The target is the UPF0145 protein CCNA_02462 from Caulobacter vibrioides.

Target sequence: MLITTTPFIEGRPVQEYKGAIYAQSILGANVVLDLLAAIRDFIGGHSKSYERVLARAREDAMKNLIKEAEKLGANAILAVDLDYNTVGPQGSMMMVSVSGTAVVL

Starting nanobody, numbered sequentially rather than by an antibody scheme: QLQLVESGGGLVQAGGSLRLSCTASGSTFAMGWFRQGPGKEREFVAVIAVGGGSTYYVDSVKGRFTISRDNAKNTLYLQMNSLKSEDTAVYYCAAIRLRNTEFYDYWGKGTRVTVSS

The predicted pose of the binder on its target:
């Protein structure tokens, strides 16, 4: 499954548009704490250890998005967009929301 | 574009207290405070997730400083108690958006805190 944030891939025209797809996952307090620690290191500009934490935070949402694309017979997802939002009664959790356009290239 | 406006800095005696505020013009994933003392590199102070409740502090301020947010106002606070001369610095509000696969950082102009003995 090819995944990109761009609306197209140069030299590979879309053969078929399968439609918009969406997925979400919920981040608990422990994952939130790991992301906060990663902000310290990221803003310090001296380490890329934060990349693994970022990948973990979005893992389930991306897996579900890929499953949605596969159900539609797509081989690529274009214009992927991820967003992180507060959820829960006191904003104690975060939701990772992901969207994209399922296509055949 | 995200804009950040800090306030609340000033001159205070050692042992005293100050409360810093930072107002953001848009949504963020997390917000935090950094500071730069005279002749020093900018250092991390504290960060809070947009969801609240989850915080992280540098060891030197634990128990003395409290980071908090008013989500309705998009306003970040830093309550600084038991201030020491080594807390003298320009304090910067920082906001972090997490979009796609990257962190994006945004900075205020800073507010000066001077702790006299």
């Amino acid at each position: 499954m090819l995944i990109t944030t761009t609306p197209f891939i140069e030299g590979r025209p879309v053969q078929e548009y399968k439609g918009a797809i969406y997925a979400q996952s919920i981040l608990g307090a422990n994952v939130v704490l790991d992301l906060l620690a990663a902000i310290r290191d990221f803003i310090g500009g001296h380490s890329k250890s934060y990349e693994r934490v970022l990948a973990r935070a979005r893992e389930d949402a991306m897996k579900n998005l890929i499953k949605e694309a596969e159900k539609l017979g797509a081989n690529a997802i274009l214009a992927v967009d991820l967003d992180y939002n507060t959820v829960g009664p006191q904003g104690s959790m975060m939701m990772v929301s992901v969207s994209g356009t399922a296509v055949v290239l | 574009q995200l804009q950040l406006v800090e306030s609340g800095g000033g001159l205070v005696q050692a042992g005293g207290s100050l409360r810093l505020s930072c107002t953001a013009s848009g949504s963020t994933f997390a917000m935090g405070w950094f500071r730069q003392g005279p002749g020093k590199e900018r250092e991390f102070v504290a960060v809070i997730a947009v969801g609240g409740g989850s915080t992280y502090y540098v060891d030197s301020v634990k128990g003395r400083f409290t980071i908090s947010r008013d989500n309705a106002k998009n306003t970040l606070y830093l309550q600084m108690n038991s201030l020491k001369s080594e807390d003298t610095a320009v304090y910067y509000c920082a906001a972090i958006r997490l979009r796609n696969t990257e962190f994006y950082d945004y900075w205020g102009k800073g507010t000066r805190v001077t702790v006299s003995s």

Every structure and effect described here comes from computational prediction, not from measurement.

The first mutant is G51T, at a binder glycine whose backbone hydrogen-bonds to the target's Thr86. Predicted binding is reduced, and the starting sequence remains the working design. The mutant cannot be placed reliably on the target, but a glycine this close to the surface may leave little room for a branched side chain.

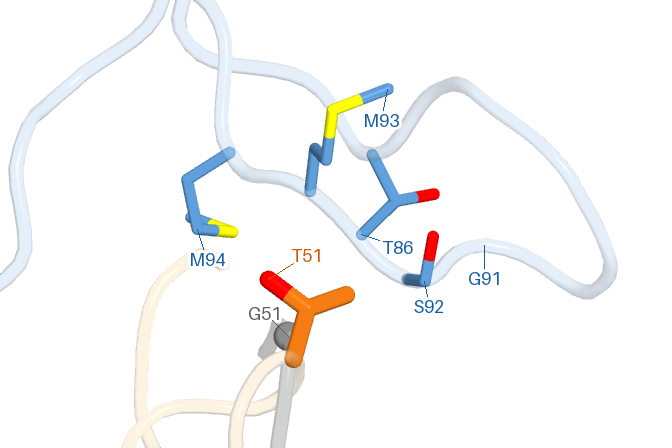
G51T, with the old residue in gray, the new one in orange, and target residues Thr86 and Gly91 to Met94 in blue. Throughout, dashed lines are the polar contacts of just the one model drawn; the text follows the consensus of the predictions, so the two can differ.

L98F changes a binder leucine that rests against the target's Leu54, on a helix, and Tyr84, on a strand. This mutant ranks far lower. No dependable binding mode emerges; a rigid ring is probably too bulky for the space between helix and strand.

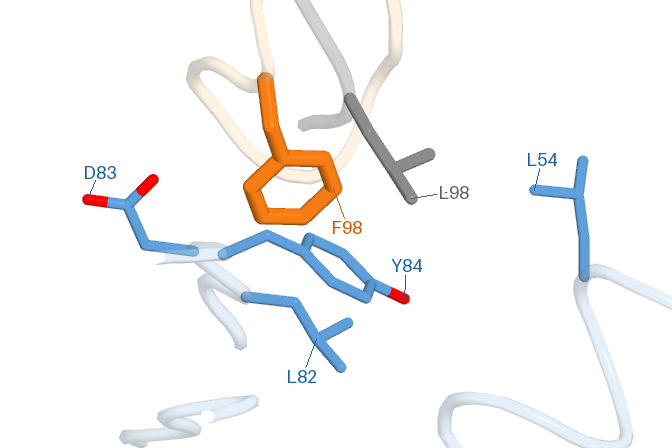
L98F overlaid on the working design's pose, with target Leu54, Leu82, Asp83 and Tyr84.

The binder's Thr101 lies against target Arg58, and T101Y puts a phenol ring in its place. Predicted affinity decreases. The tyrosine touches target Leu82 instead, while binder Gly52 loses its backbone hydrogen bond with target Gly91 and binder Phe103 leaves target Ala38. The larger residue seems to shift the binder, though it is unclear which change is costly.

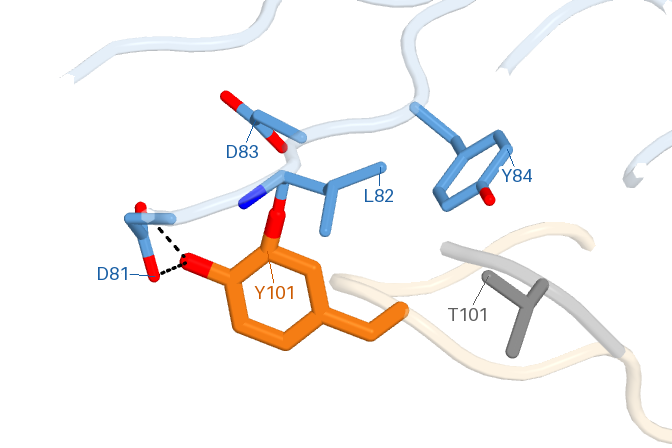
T101Y with the earlier binder overlaid on the new pose, beside target Asp81 to Tyr84.

I96L moves the branch point of a binder side chain that contacts Ile39 and Ile43 on a target helix. Predicted binding is sharply reduced, and the complex becomes uncertain. Since the two isomers are about equally hydrophobic, shape is the likely issue.

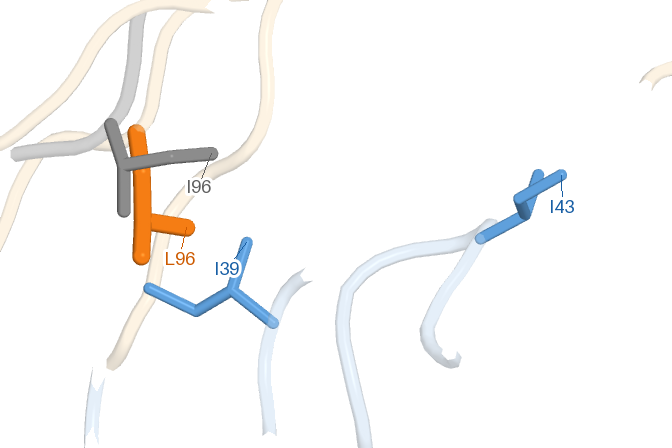
I96L beside target Ile39 and Ile43.

G51H returns to the binder glycine that bonds to target Thr86. The mutant underperforms in silico and has no trustworthy pose. Histidine and threonine differ considerably, so their shared result suggests that this loop needs glycine's small size or backbone freedom.

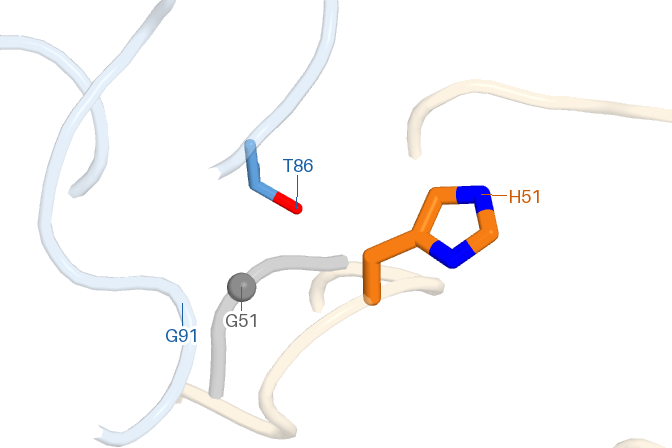
G51H near target Thr86 and Gly91.

F103Y adds a hydroxyl to a binder ring nestled among the target's Ala38, Ile39, Phe42 and Leu54. It ranks lower than the working design. The new contacts cannot be read with confidence, but burying a polar group among these nonpolar side chains would plausibly carry a cost.

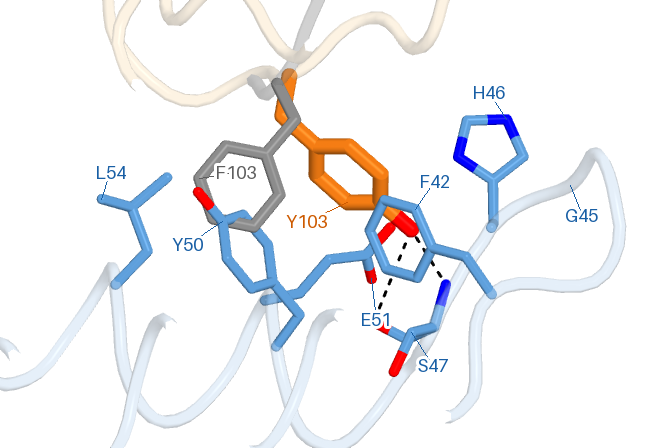
F103Y with target residues including Phe42, Tyr50, Glu51 and Leu54.

Binder Phe29 reaches the target's Leu35, Ile39, Tyr84 and Met94, and F29G removes its side chain. Predicted affinity decreases steeply, with no convincing placement of the binder. The ring probably serves as a hydrophobic anchor spanning helix and sheet, and glycine may also loosen its loop.

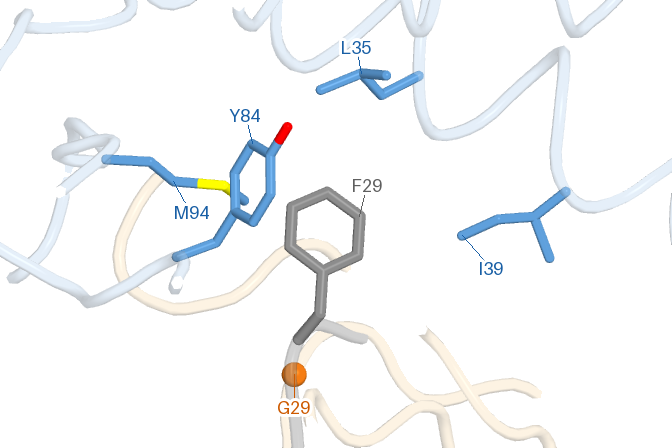
F29G overlaid on the working design's pose, with target Leu35, Ile39, Tyr84 and Met94.

R99Y replaces a binder arginine that forms a salt bridge with target Asp81 and a hydrogen bond to the backbone of target Leu82. The mutant underperforms badly in silico, and its pose is unresolved. Tyrosine lacks arginine's charge, flexibility and multiple hydrogen-bond donors, any of which could matter beside this strand.

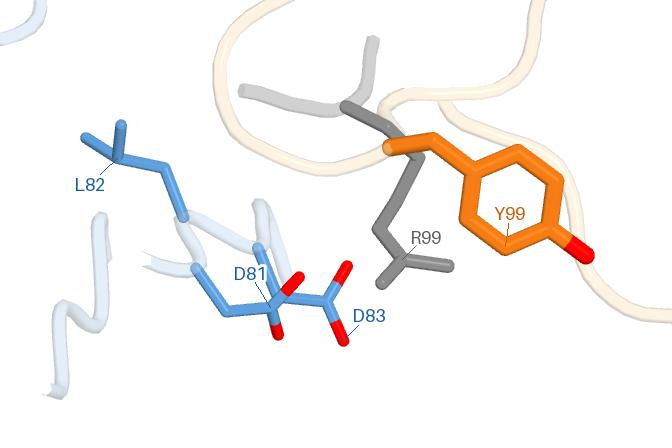
R99Y overlaid on the working design's pose, with target Asp81, Leu82 and Asp83.

Next door, N100F changes a binder asparagine that hydrogen-bonds to the backbone of target Leu82 through both main chain and side chain. Predicted binding is essentially unchanged, and the substitution is not kept. The phenylalanine leans on target Thr5 and Leu82, and its backbone bonds to target Tyr84. These gains may offset the loss of the original bonds, along with binder Gly52's bond to target Gly91 and binder Phe103's contact with target Ala38.

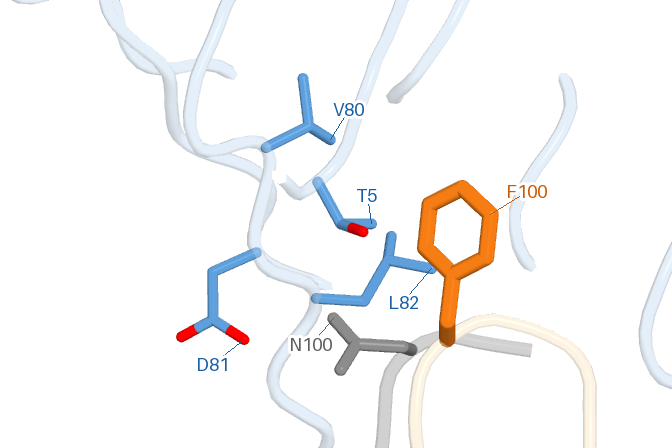
N100F among target Thr5, Val80, Asp81 and Leu82.

N100S puts a small polar residue in place of the same asparagine, with its bonds to target Leu82. It ranks about level with the working design, which stays as it is. Serine only grazes target Tyr84, and binder Ile96 picks up target Phe42. The same Gly52 and Phe103 contacts disappear, as does the salt bridge between binder Arg99 and target Asp81. Position 100 thus looks tolerant, and the salt bridge alone probably does not explain the R99Y result.

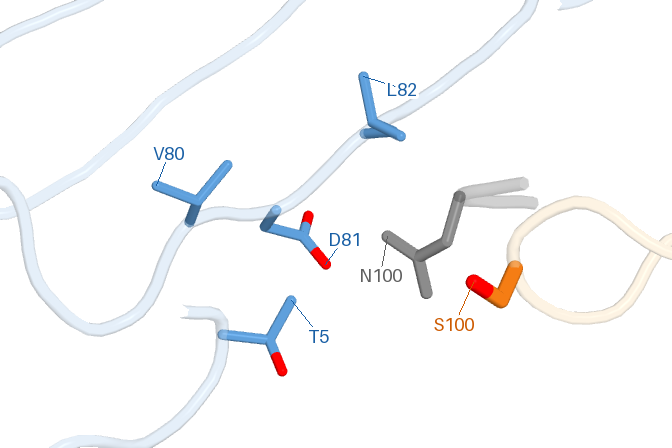
N100S among target Thr5, Val80, Asp81 and Leu82.

A49Y enlarges a binder alanine whose only contact is target Leu36. Predicted binding is greatly improved, and this mutant becomes the working design. The tyrosine keeps Leu36, reaches target Val32 and Thr86, and hydrogen-bonds to Thr86 and the backbone of target Met93. It appears to fill vacant space between helix and sheet while finding partners for its hydroxyl.

The surrounding interface adjusts too. Binder Ile96, Leu98 and Thr101 gain contacts with target Phe42, Met94 and Leu54, respectively. Binder Phe29 leaves target Ile39, and the binder gives up both the Arg99 salt bridge and Asn100's main-chain bond to target Leu82, again suggesting that those polar links are dispensable.

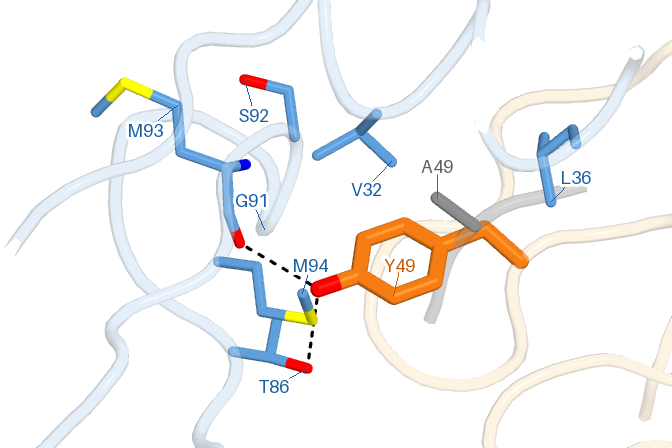
A49Y with target Val32, Leu36, Thr86 and Gly91 to Met94.

With Tyr49 in place, I96L comes up again, the binder's isoleucine now touching target Ile39 and Phe42. The mutant ranks far below the working design and finds no well-defined position on the target. The apparent need for isoleucine's shape survives the adjustment of the interface.

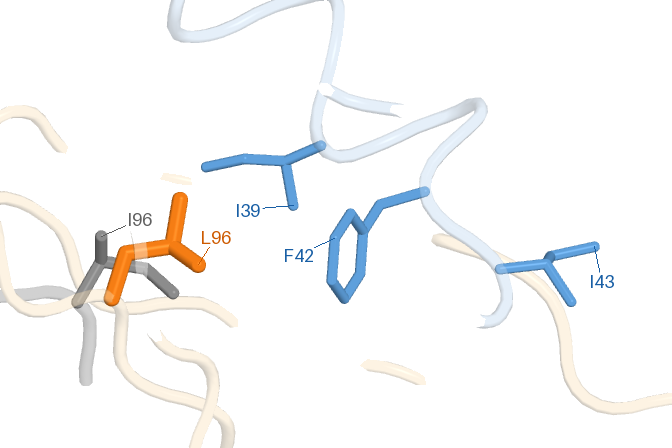
I96L in the Tyr49 background, beside target Ile39, Phe42 and Ile43.

Y56E exchanges a binder tyrosine, which now sits against target Ala37, for an acid. There is a large decrease in predicted affinity. The modelled complex is too uncertain to inspect, but a carboxylate is probably a poor substitute for a broad ring covering a nonpolar patch of helix, even with target Arg40 nearby.

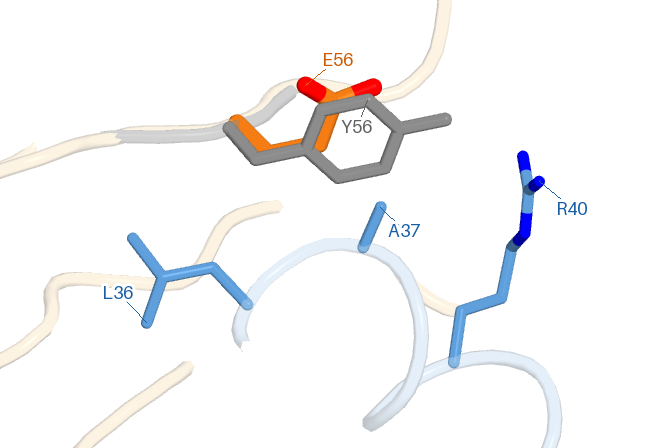
Y56E overlaid on the working design's pose, with target Leu36, Ala37 and Arg40.

E102P replaces a binder glutamate that lies close to the like-charged target Glu51. Predicted binding is strongly reduced, and no reliable pose results. The contacts do not explain this, since removing a repulsion should help. Proline restricts the backbone and lacks an amide hydrogen, so it may distort the binder loop that presents Phe103.

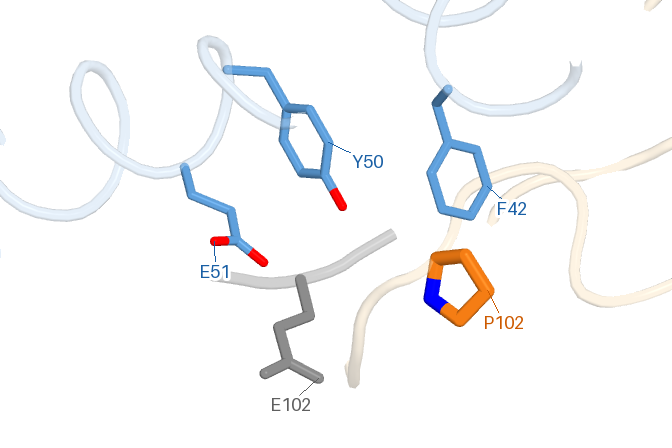
E102P overlaid on the working design's pose, with target Phe42, Tyr50 and Glu51.

I96N introduces an amide where the binder's isoleucine meets target Ile39 and Phe42. This mutant underperforms by a wide margin in silico, leaving its placement in doubt. Taken with the leucine results, it suggests that the site needs both a nonpolar surface and isoleucine's branching close to the backbone.

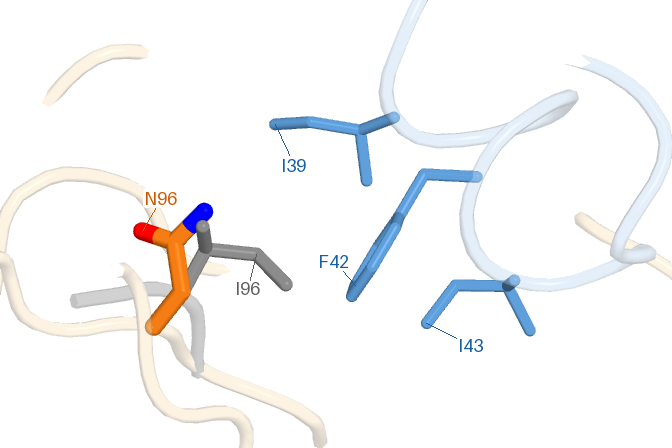
I96N overlaid on the working design's pose, with target Ile39, Phe42 and Ile43.

S54L alters a binder serine that just brushes target Leu33 and Leu36. Predicted affinity increases, and the substitution joins the working design. The leucine settles against the target's Ala29, Val32, Leu33 and Ser92, probably extending the buried hydrophobic surface along the helix. Binder Phe29 regains target Ile39, while binder Tyr49 adds contacts with target Gly91 and Ser92 and loses its hydrogen bond to Thr86.

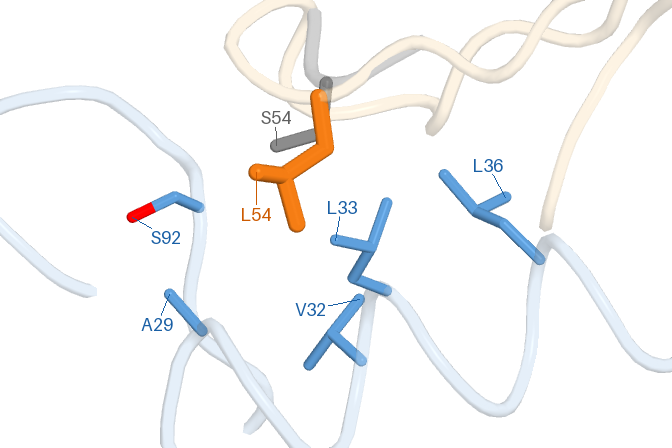
S54L with target Ala29, Val32, Leu33, Leu36 and Ser92.

The best design of the run carries A49Y and S54L. It ranks far higher than the starting nanobody, although its interface is predicted with only moderate confidence.

Final sequence: QLQLVESGGGLVQAGGSLRLSCTASGSTFAMGWFRQGPGKEREFVAVIYVGGGLTYYVDSVKGRFTISRDNAKNTLYLQMNSLKSEDTAVYYCAAIRLRNTEFYDYWGKGTRVTVSS

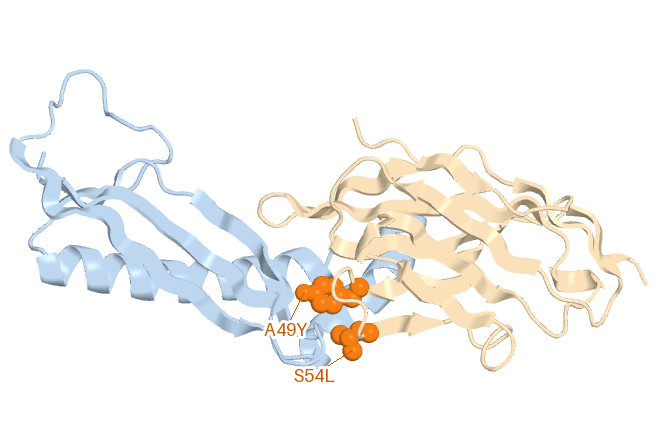
The whole final complex, with the target in pale blue, the binder in pale orange, and the A49Y and S54L side chains as orange spheres.

The predictions favor a binder that covers the target's hydrophobic helical face from Ala29 to Ile43 and reaches across to the sheet around Tyr84, Met93 and Met94. On the binder, that means tyrosine at 49, combining ring contacts with a hydrogen bond to the target backbone, and a nonpolar side chain such as leucine at 54. They also favor keeping phenylalanine at 29 and 103, tyrosine at 56, isoleucine at 96 and leucine at 98. Binder Phe34, Phe44, Val47, Asp105 and Trp107 touch the same helix but remain untested.

Binder position 100 accepts either phenylalanine or serine in the starting background, whereas Gly51, Arg99, Thr101 and Glu102 all rank above the replacements tried. The predictions argue against adding a side chain at 51, stripping the ring from 29, placing aromatic rings at 98, 99 or 101, raising polarity at 56, 96 or 103, or putting proline at 102. The modelled gains come from enlarging small side chains that lightly touch the hydrophobic helix; where the fit is already close, even a change as modest as isoleucine to leucine can be costly.